The target is a bacterial cupin domain protein, possibly one domain of a longer chain. The binder is a 113-residue nanobody, and its site spans several target strands and the neighboring loops. Residues are numbered sequentially along each chain, not by an antibody scheme. All structures and outcomes here are computed predictions of the interface, and none comes from an experiment.

Target sequence: MPIIQGPNANVPTAEFAHWGLATFKTGMRNVTRAHFHDCDEFVFMISGVMVMRSEGVEYTLRKGDVLVTRMGDEHEILEILEDTTYFWLETELRGRKRTGHLHRGEDD

Starting nanobody: EVQLVESGGGVVQPGGSLRLSCVASRIIFISFPMAWYRQTPGNQRDWLATISFGGSASYADSVKGRFTVSRDNAKNTVYLQMNSLRPEDTALYYCRDRGFGYWGQGTLVTVSS

Modelled complex:
């Protein structure tokens, strides 16, 4: 079956470990906490408008935009301005163990 | 390791109330929105509510005004307060992280007279 059905799936590949679809309604604020990953992450805007901060800079993301968050980049989703759907991808850990979402000054 | 554990389900009469809890690993809970879904046999899981890290919530029309989602970040726990329960609310209730998309094992709610 050439289709891996969503919304979230894990397919072992050489380059990508995890991906999924996310949806959020207009008016949601402080959507995520500021955090960073042990891998690179790509956010592909399918529809809507949302505000993200990455490494201290705010970006308003719209349909067709891609935000790239490199390993260690601190980022967060601040606000959903229009009902939003995006697809996200995370890269393979290159032999490292996943520690998940990390925060400055906290153990997880 | 990612873990999500629901609890608080049970049998209740129509018009009754229940509070469900979902305890999540700190990595998932502290960073991400959390959501509640429910499922009846033979059907897809239905979205019910989402709560952001900062406490902003949204609801499906079918539960708006009857269900309230909340979270306690210090306890890594999200709650679903269910009031005015109806027989059609009978389902297996799941919490889900809105980051990685993991599901809990579910907690059963049965509403019957």
């Amino acid at each position: 079956m050439p289709i891996i059905q969503g919304p979230n799936a894990n397919v072992p590949t050489a380059e990508f470990a995890h991906w999924g679809l996310a949806t959020f309604k207009t008016g949601m604020r402080n959507v995520t906490r500021a955090h960073f990953h042990d891998c690179d992450e790509f956010v592909f805007m399918i529809s809507g408008v949302m505000v993200m901060r990455s490494e201290g800079v705010e970006y308003t993301l719209r349909k067709g935009d891609v935000l790239v968050t490199r390993m260690g980049d601190e980022h967060e989703i601040l606000e959903i301005l229009e009902d939003t759907t995006y697809f996200w991808l995370e890269t393979e850990l290159r032999g490292r163990k996943r520690t998940g979402h990390l925060h400055r000054g906290e153990d997880d | 390791e990612v873990q999500l554990v629901e609890s608080g389900g049970g049998v209740v009469q129509p018009g009754g109330s229940l509070r469900l809890s979902c305890v999540a690993s700190r990595i998932i809970f502290i960073s991400f929105p959390m959501a509640w879904y429910r499922q009846t046999p033979g059907n897809q899981r239905d979205w019910l509510a989402t709560i952001s890290f900062g406490g902003s919530a949204s609801y499906a029309d079918s539960v708006k005004g009857r269900f309230t989602v909340s979270r306690d970040n210090a306890k890594n726990t999200v709650y679903l307060q269910m009031n005015s329960l109806r027989p059609e609310d009978t389902a297996l209730y799941y919490c889900r992280d809105r980051g990685f998309g993991y599901w809990g094992q579910g907690t059963l709610v049965t509403v019957s007279s």

Substitutions are always in the nanobody, and target residues are marked as such. Each mutant is built on and compared with the running best, initially the starting design.

The first mutant carries S31A in CDR1. The serine pairs its backbone with that of target R33 and hydrogen bonds to target H103. The substitution is predicted to destabilize the complex, and the mutant has no reliable pose. Alanine lacks the hydroxyl, so loss of the bond to the histidine is a likely cause.

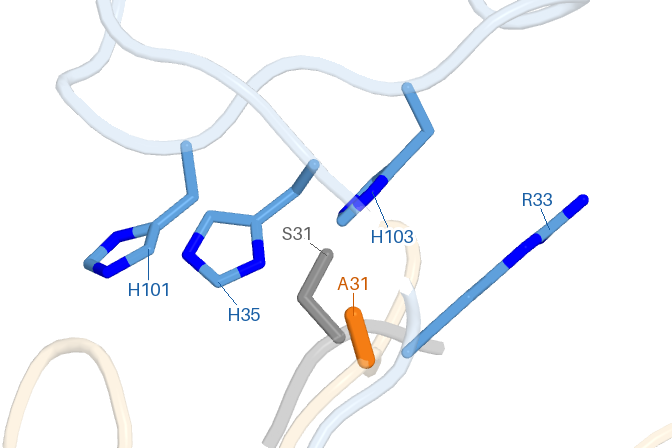
S31A with target R33, H35, H101 and H103, showing the old side chain in gray, the new one in orange and target residues in blue. The close-ups each come from a single predicted structure, whose polar contacts are dashed; the text goes by what most predictions agree on, which may be fewer bonds.

F53N replaces a CDR2 phenylalanine that lies against target T32 and R33 and forms backbone hydrogen bonds with target N30 and V31. The prediction is a less stable complex, with no well-defined binding mode. A small polar amide probably cannot replace the ring's broad cover over the threonine and arginine.

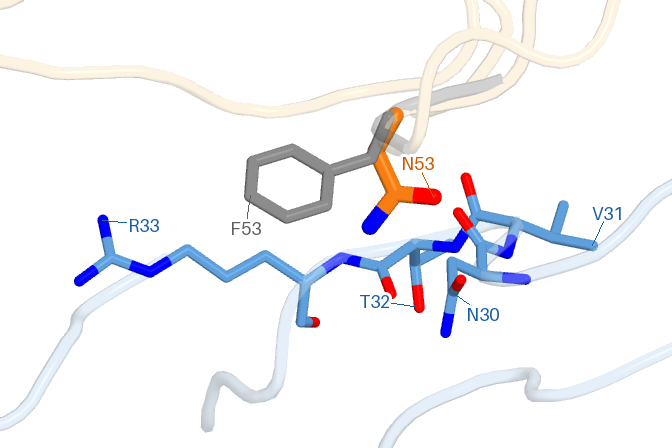
F53N laid onto the earlier pose, with target N30, V31, T32 and R33.

In CDR1, P33 rests on target F24 and V31. Changing it to aspartate, P33D, is predicted to destabilize the complex, and the nanobody cannot be placed with confidence. Burying a carboxylate against these nonpolar side chains is likely to be costly.

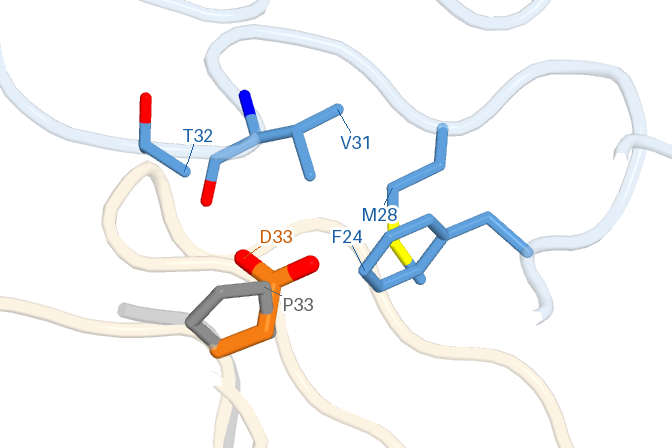
P33D laid onto the earlier pose, with target F24, M28, V31 and T32.

P33V puts a nonpolar residue in place of the same proline, beside target F24 and V31. It too is predicted to destabilize the complex and leaves the pose uncertain. Hydrophobicity alone thus seems insufficient, and the proline's compact ring or its restraint on the backbone may be what matters.

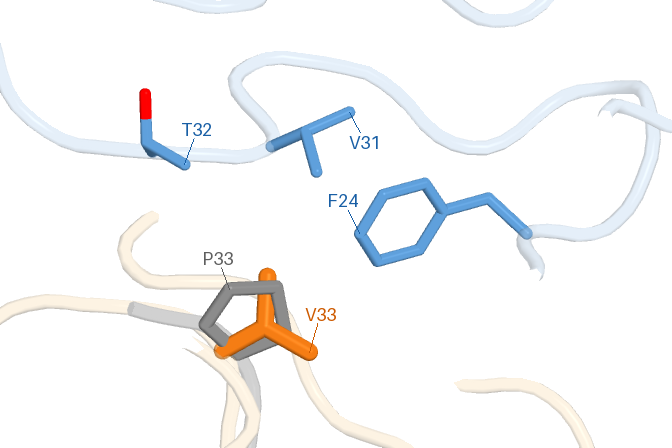
P33V with target F24, V31 and T32.

The next mutant combines R26K in CDR1 with S58G in CDR2. R26 has no persistent contact with the target, while S58 touches target K25. Predicted stability falls, and no dependable pose emerges. Glycine could remove that contact and loosen the backbone, but the two effects cannot be separated.

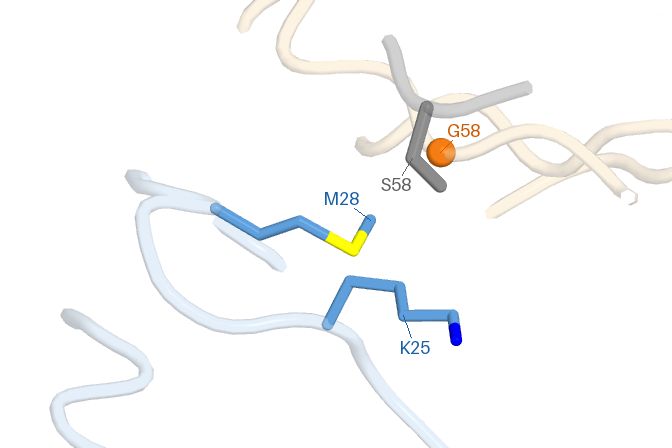
S58G with target K25 and M28.

S52G and F100Y are made together. S52 in CDR2 sits against target M28 and V31 and hydrogen bonds to the backbone of target R29, while F100 in CDR3 lies on target R98 and H101. The pair is predicted to destabilize the complex, with the binding mode unresolved. Removing the serine's hydroxyl is a plausible cause, although this mutant isolates neither substitution.

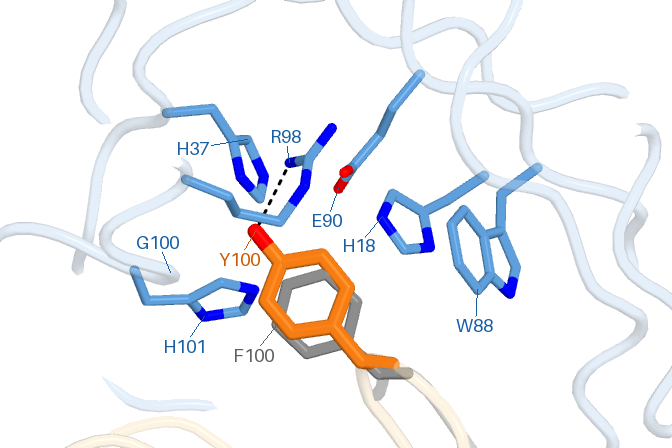
F100Y with target H18, H37, W88, E90, R98, G100 and H101.

R98K alters a CDR3 arginine of the nanobody that only grazes target A22, T23 and F24. This substitution is predicted to stabilize the complex. The lysine hydrogen bonds to the backbone of target T23 and lies along target F24. Since the charge is unchanged, the gain probably reflects a slimmer side chain fitting where the guanidinium does not. R98K enters the running best.

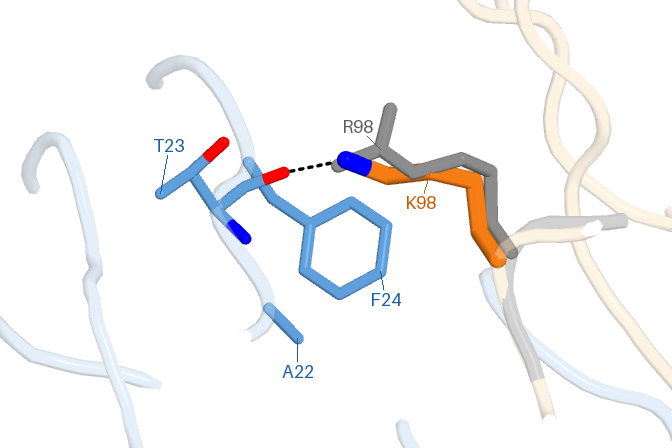
R98K with target A22, T23 and F24.

S31Q returns to the CDR1 serine, which now touches target H101 as well as bonding to target R33 and H103. The complex is predicted to be destabilized, and its geometry is uncertain. Glutamine can form hydrogen bonds, but its polar group probably reaches too far to stand in for the hydroxyl.

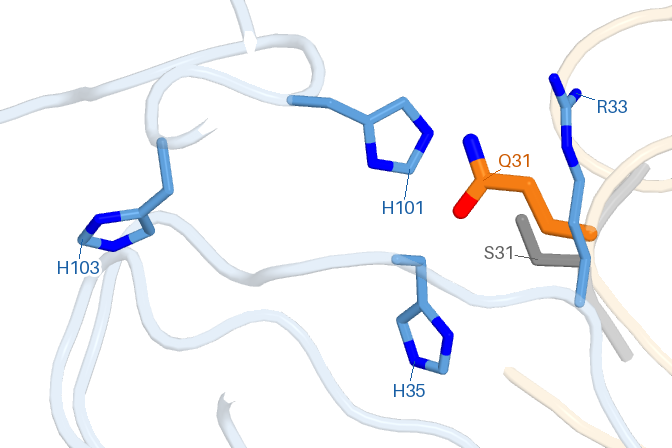
S31Q with target R33, H35, H101 and H103.

Another mutant pairs F29S in CDR1 with G101N in CDR3. F29 makes no lasting target contact, and G101 only brushes target N8. Together they are predicted to stabilize the complex greatly. N101 lies against target N8 and hydrogen bonds to it and to the backbone of target L21, while S29 lightly touches target R33, H101 and H103. Elsewhere, F32 gains contact with target F24, and P33 replaces T50 against target M28. S56 loses a hydrogen bond to the backbone of target R29, and S58 leaves target K25. The asparagine's new bonds offer an explanation, but removing the phenylalanine may also contribute. Both substitutions join R98K in the running best.

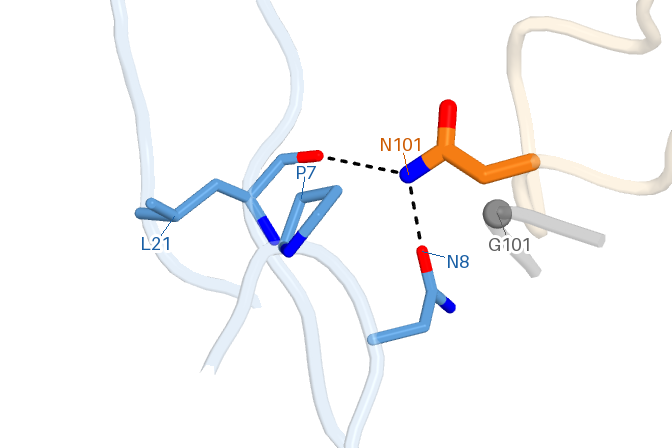
G101N with target P7, N8 and L21.

S31H places an imidazole where the serine meets target R33, H101 and H103. A large destabilization is predicted. The histidine keeps the backbone pairing and both touches and hydrogen bonds to target R33 and H103, but the pose shifts. New contacts form between I28 and target H101, P33 and target T32, and T50 and target M28. Meanwhile F32 loses target F24, P33 loses target M28, and F100 loses target W88. The larger residue appears to make its local contacts at the expense of nonpolar packing elsewhere.

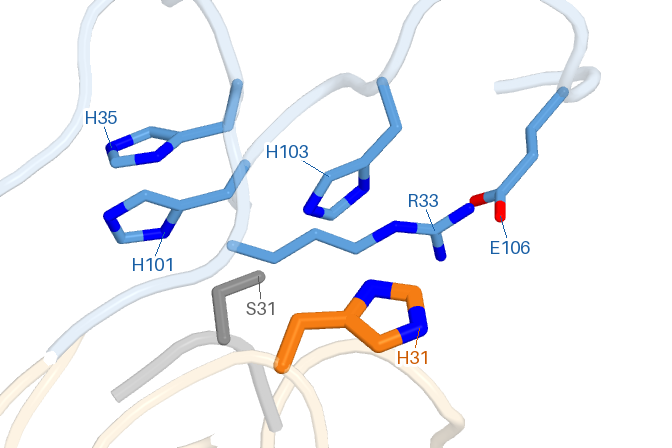
S31H with target R33, H35, H101, H103 and E106.

P33G is combined with the reversion N101G. The proline covers target F24, M28 and V31, and the asparagine bonds to target N8 and the backbone of target L21. The mutant is predicted to destabilize the complex severely and has no credible pose. Glycines remove both side chains and add flexibility to both loops, though the share of each is unknown.

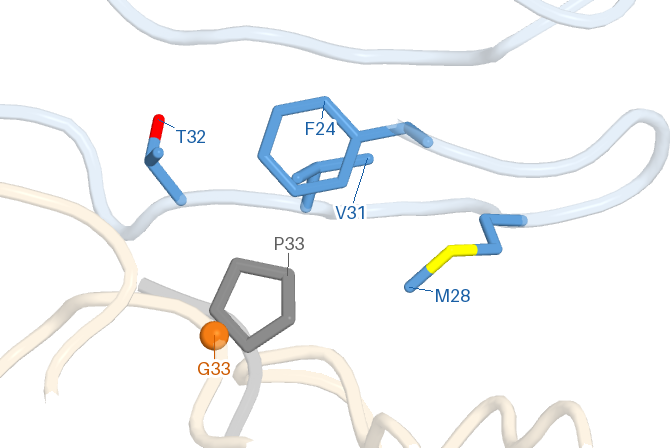
P33G with target F24, M28, V31 and T32.

F32I and S52Y change CDR1 and CDR2 at once. F32 nestles among target F24, T32, H35 and H101, and S52 contacts target M28 and V31 while bonding to the backbone of target R29 and N30. Predicted stability drops sharply, and the nanobody finds no consistent position. Isoleucine may fill the aromatic site poorly, and tyrosine may crowd the target loop. Either could account for the result.

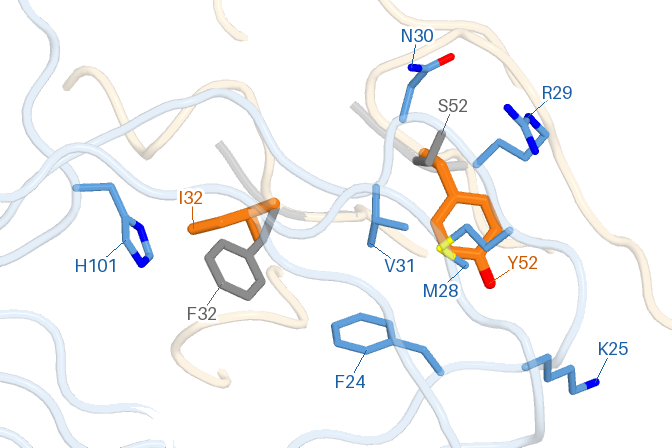
F32I and S52Y laid onto the earlier pose, with target F24, K25, M28, R29, N30, V31 and H101.

S52R changes that serine alone, at its contact with target residues 28 to 31. It is predicted to destabilize the complex strongly, again without a reliable pose. Arginine probably cannot fit the space or reproduce the short bonds to the target backbone. A need for a small hydrogen-bonding residue would also fit the glycine and tyrosine mutants.

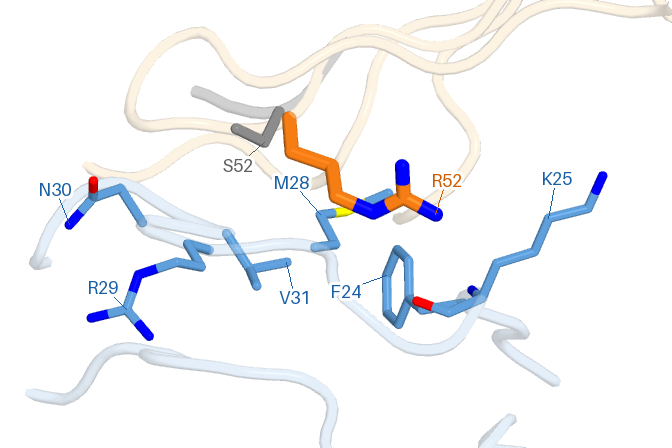
S52R laid onto the earlier pose, with target F24, K25, M28, R29, N30 and V31.

Further along CDR2, S56 rests against target R29. With S56R, the complex is predicted to be much less stable, and no binding mode stands out. Added bulk and repulsion between the arginines are both possible reasons.

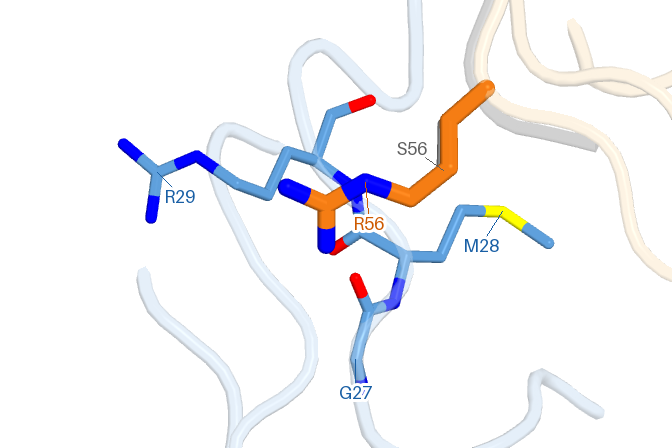
S56R laid onto the earlier pose, with target G27, M28 and R29.

F32Y and F100H exchange two aromatic residues. F32 contacts target F24, T32, H35 and H101, while F100 lies against target W88, E90, G100 and H101 and bonds through its backbone to target N8. The combination is predicted to destabilize the complex. Y32 gains a hydrogen bond to target H35 but loses target F24, and the new histidine retains only target H101, to which it hydrogen bonds. The backbone of G99 gains a bond to target W88, while N101 no longer packs against target N8. The new bonds apparently fail to repay the lost packing, though neither substitution can be singled out.

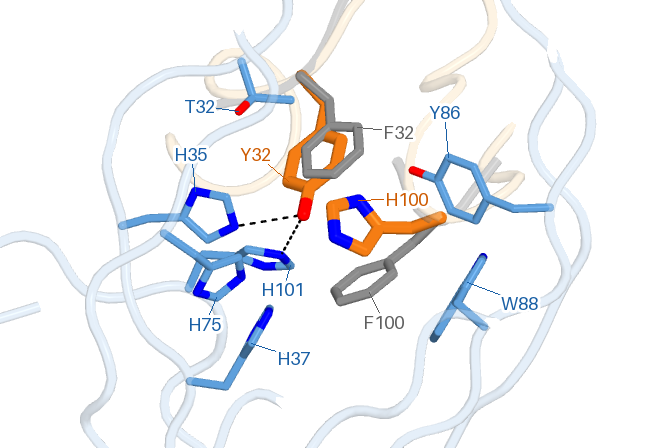
F32Y and F100H with target T32, H35, H37, H75, Y86, W88 and H101.

G54H adds a side chain to the CDR2 glycine whose backbone pairs with that of target N30. The predicted destabilization is large, and the pose is indeterminate. This turn may need a backbone conformation that favors glycine, or may simply lack room for a ring.

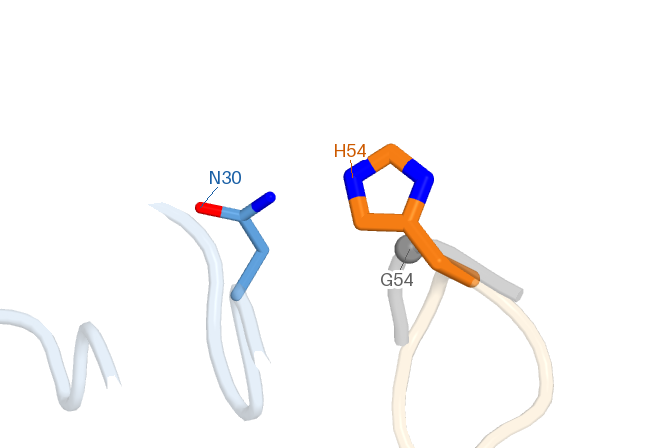
G54H laid onto the earlier pose, with target N30.

F100Y is now made alone, at the phenylalanine that contacts target N8, W88, E90, G100 and H101. It is predicted to stabilize the complex. The tyrosine keeps the ring's packing, extends it to target H18 and hydrogen bonds to target E90, although the backbone bond to target N8 is lost. K98 also regains its contact with target F24. The hydroxyl likely supplies a partner for the carboxylate without sacrificing aromatic surface. This suggests that S52G caused the earlier pair's decline, though the background has since changed. F100Y is carried forward.

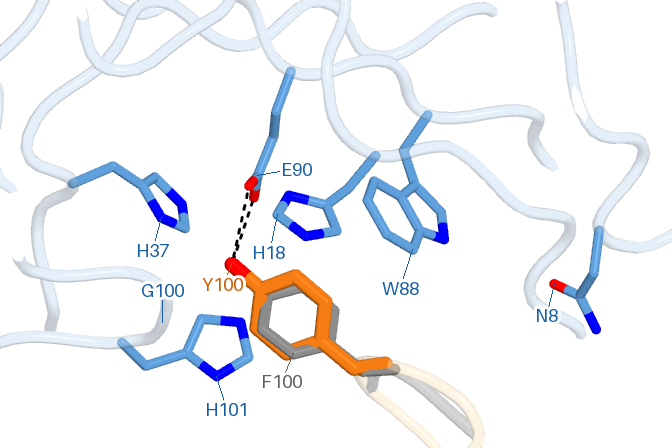
F100Y with target N8, H18, H37, W88, E90, G100 and H101.

The overall best design carries F29S, R98K, F100Y and G101N. Its interface is modelled with confidence, and the complex is predicted to be far more stable than the starting one.

Final nanobody: EVQLVESGGGVVQPGGSLRLSCVASRIISISFPMAWYRQTPGNQRDWLATISFGGSASYADSVKGRFTVSRDNAKNTVYLQMNSLRPEDTALYYCRDKGYNYWGQGTLVTVSS

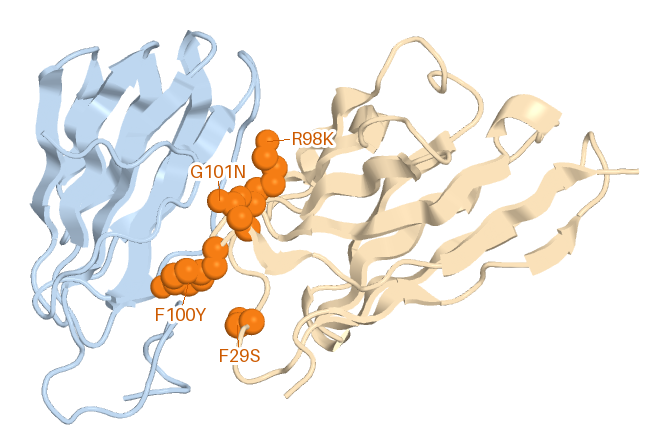
The final complex, with the target in pale blue, the nanobody in pale orange and side chains that differ from the start as orange spheres.

For this target, the predictions favor a nanobody that follows the backbone of target residues 29 to 33 closely. That means small hydroxyl-bearing residues at nanobody positions 31 and 52, glycine at 54, serine over arginine at 56, and an aromatic ring at 53 over target T32 and R33. The nonpolar patch of target F24, M28 and V31 favors proline at 33, with F32 alongside, although F32 is varied only in pairs.

In CDR3, the predictions favor lysine at 98 to reach the backbone of target T23, and tyrosine at 100 to cover target W88 and bond to target E90. Asparagine at 101, bonded to the backbone of target L21, is favored in combination with serine at 29. They disfavor bulk at the tight serine and glycine positions, charge against the nonpolar patch, and hydrogen bonds gained at the cost of existing packing.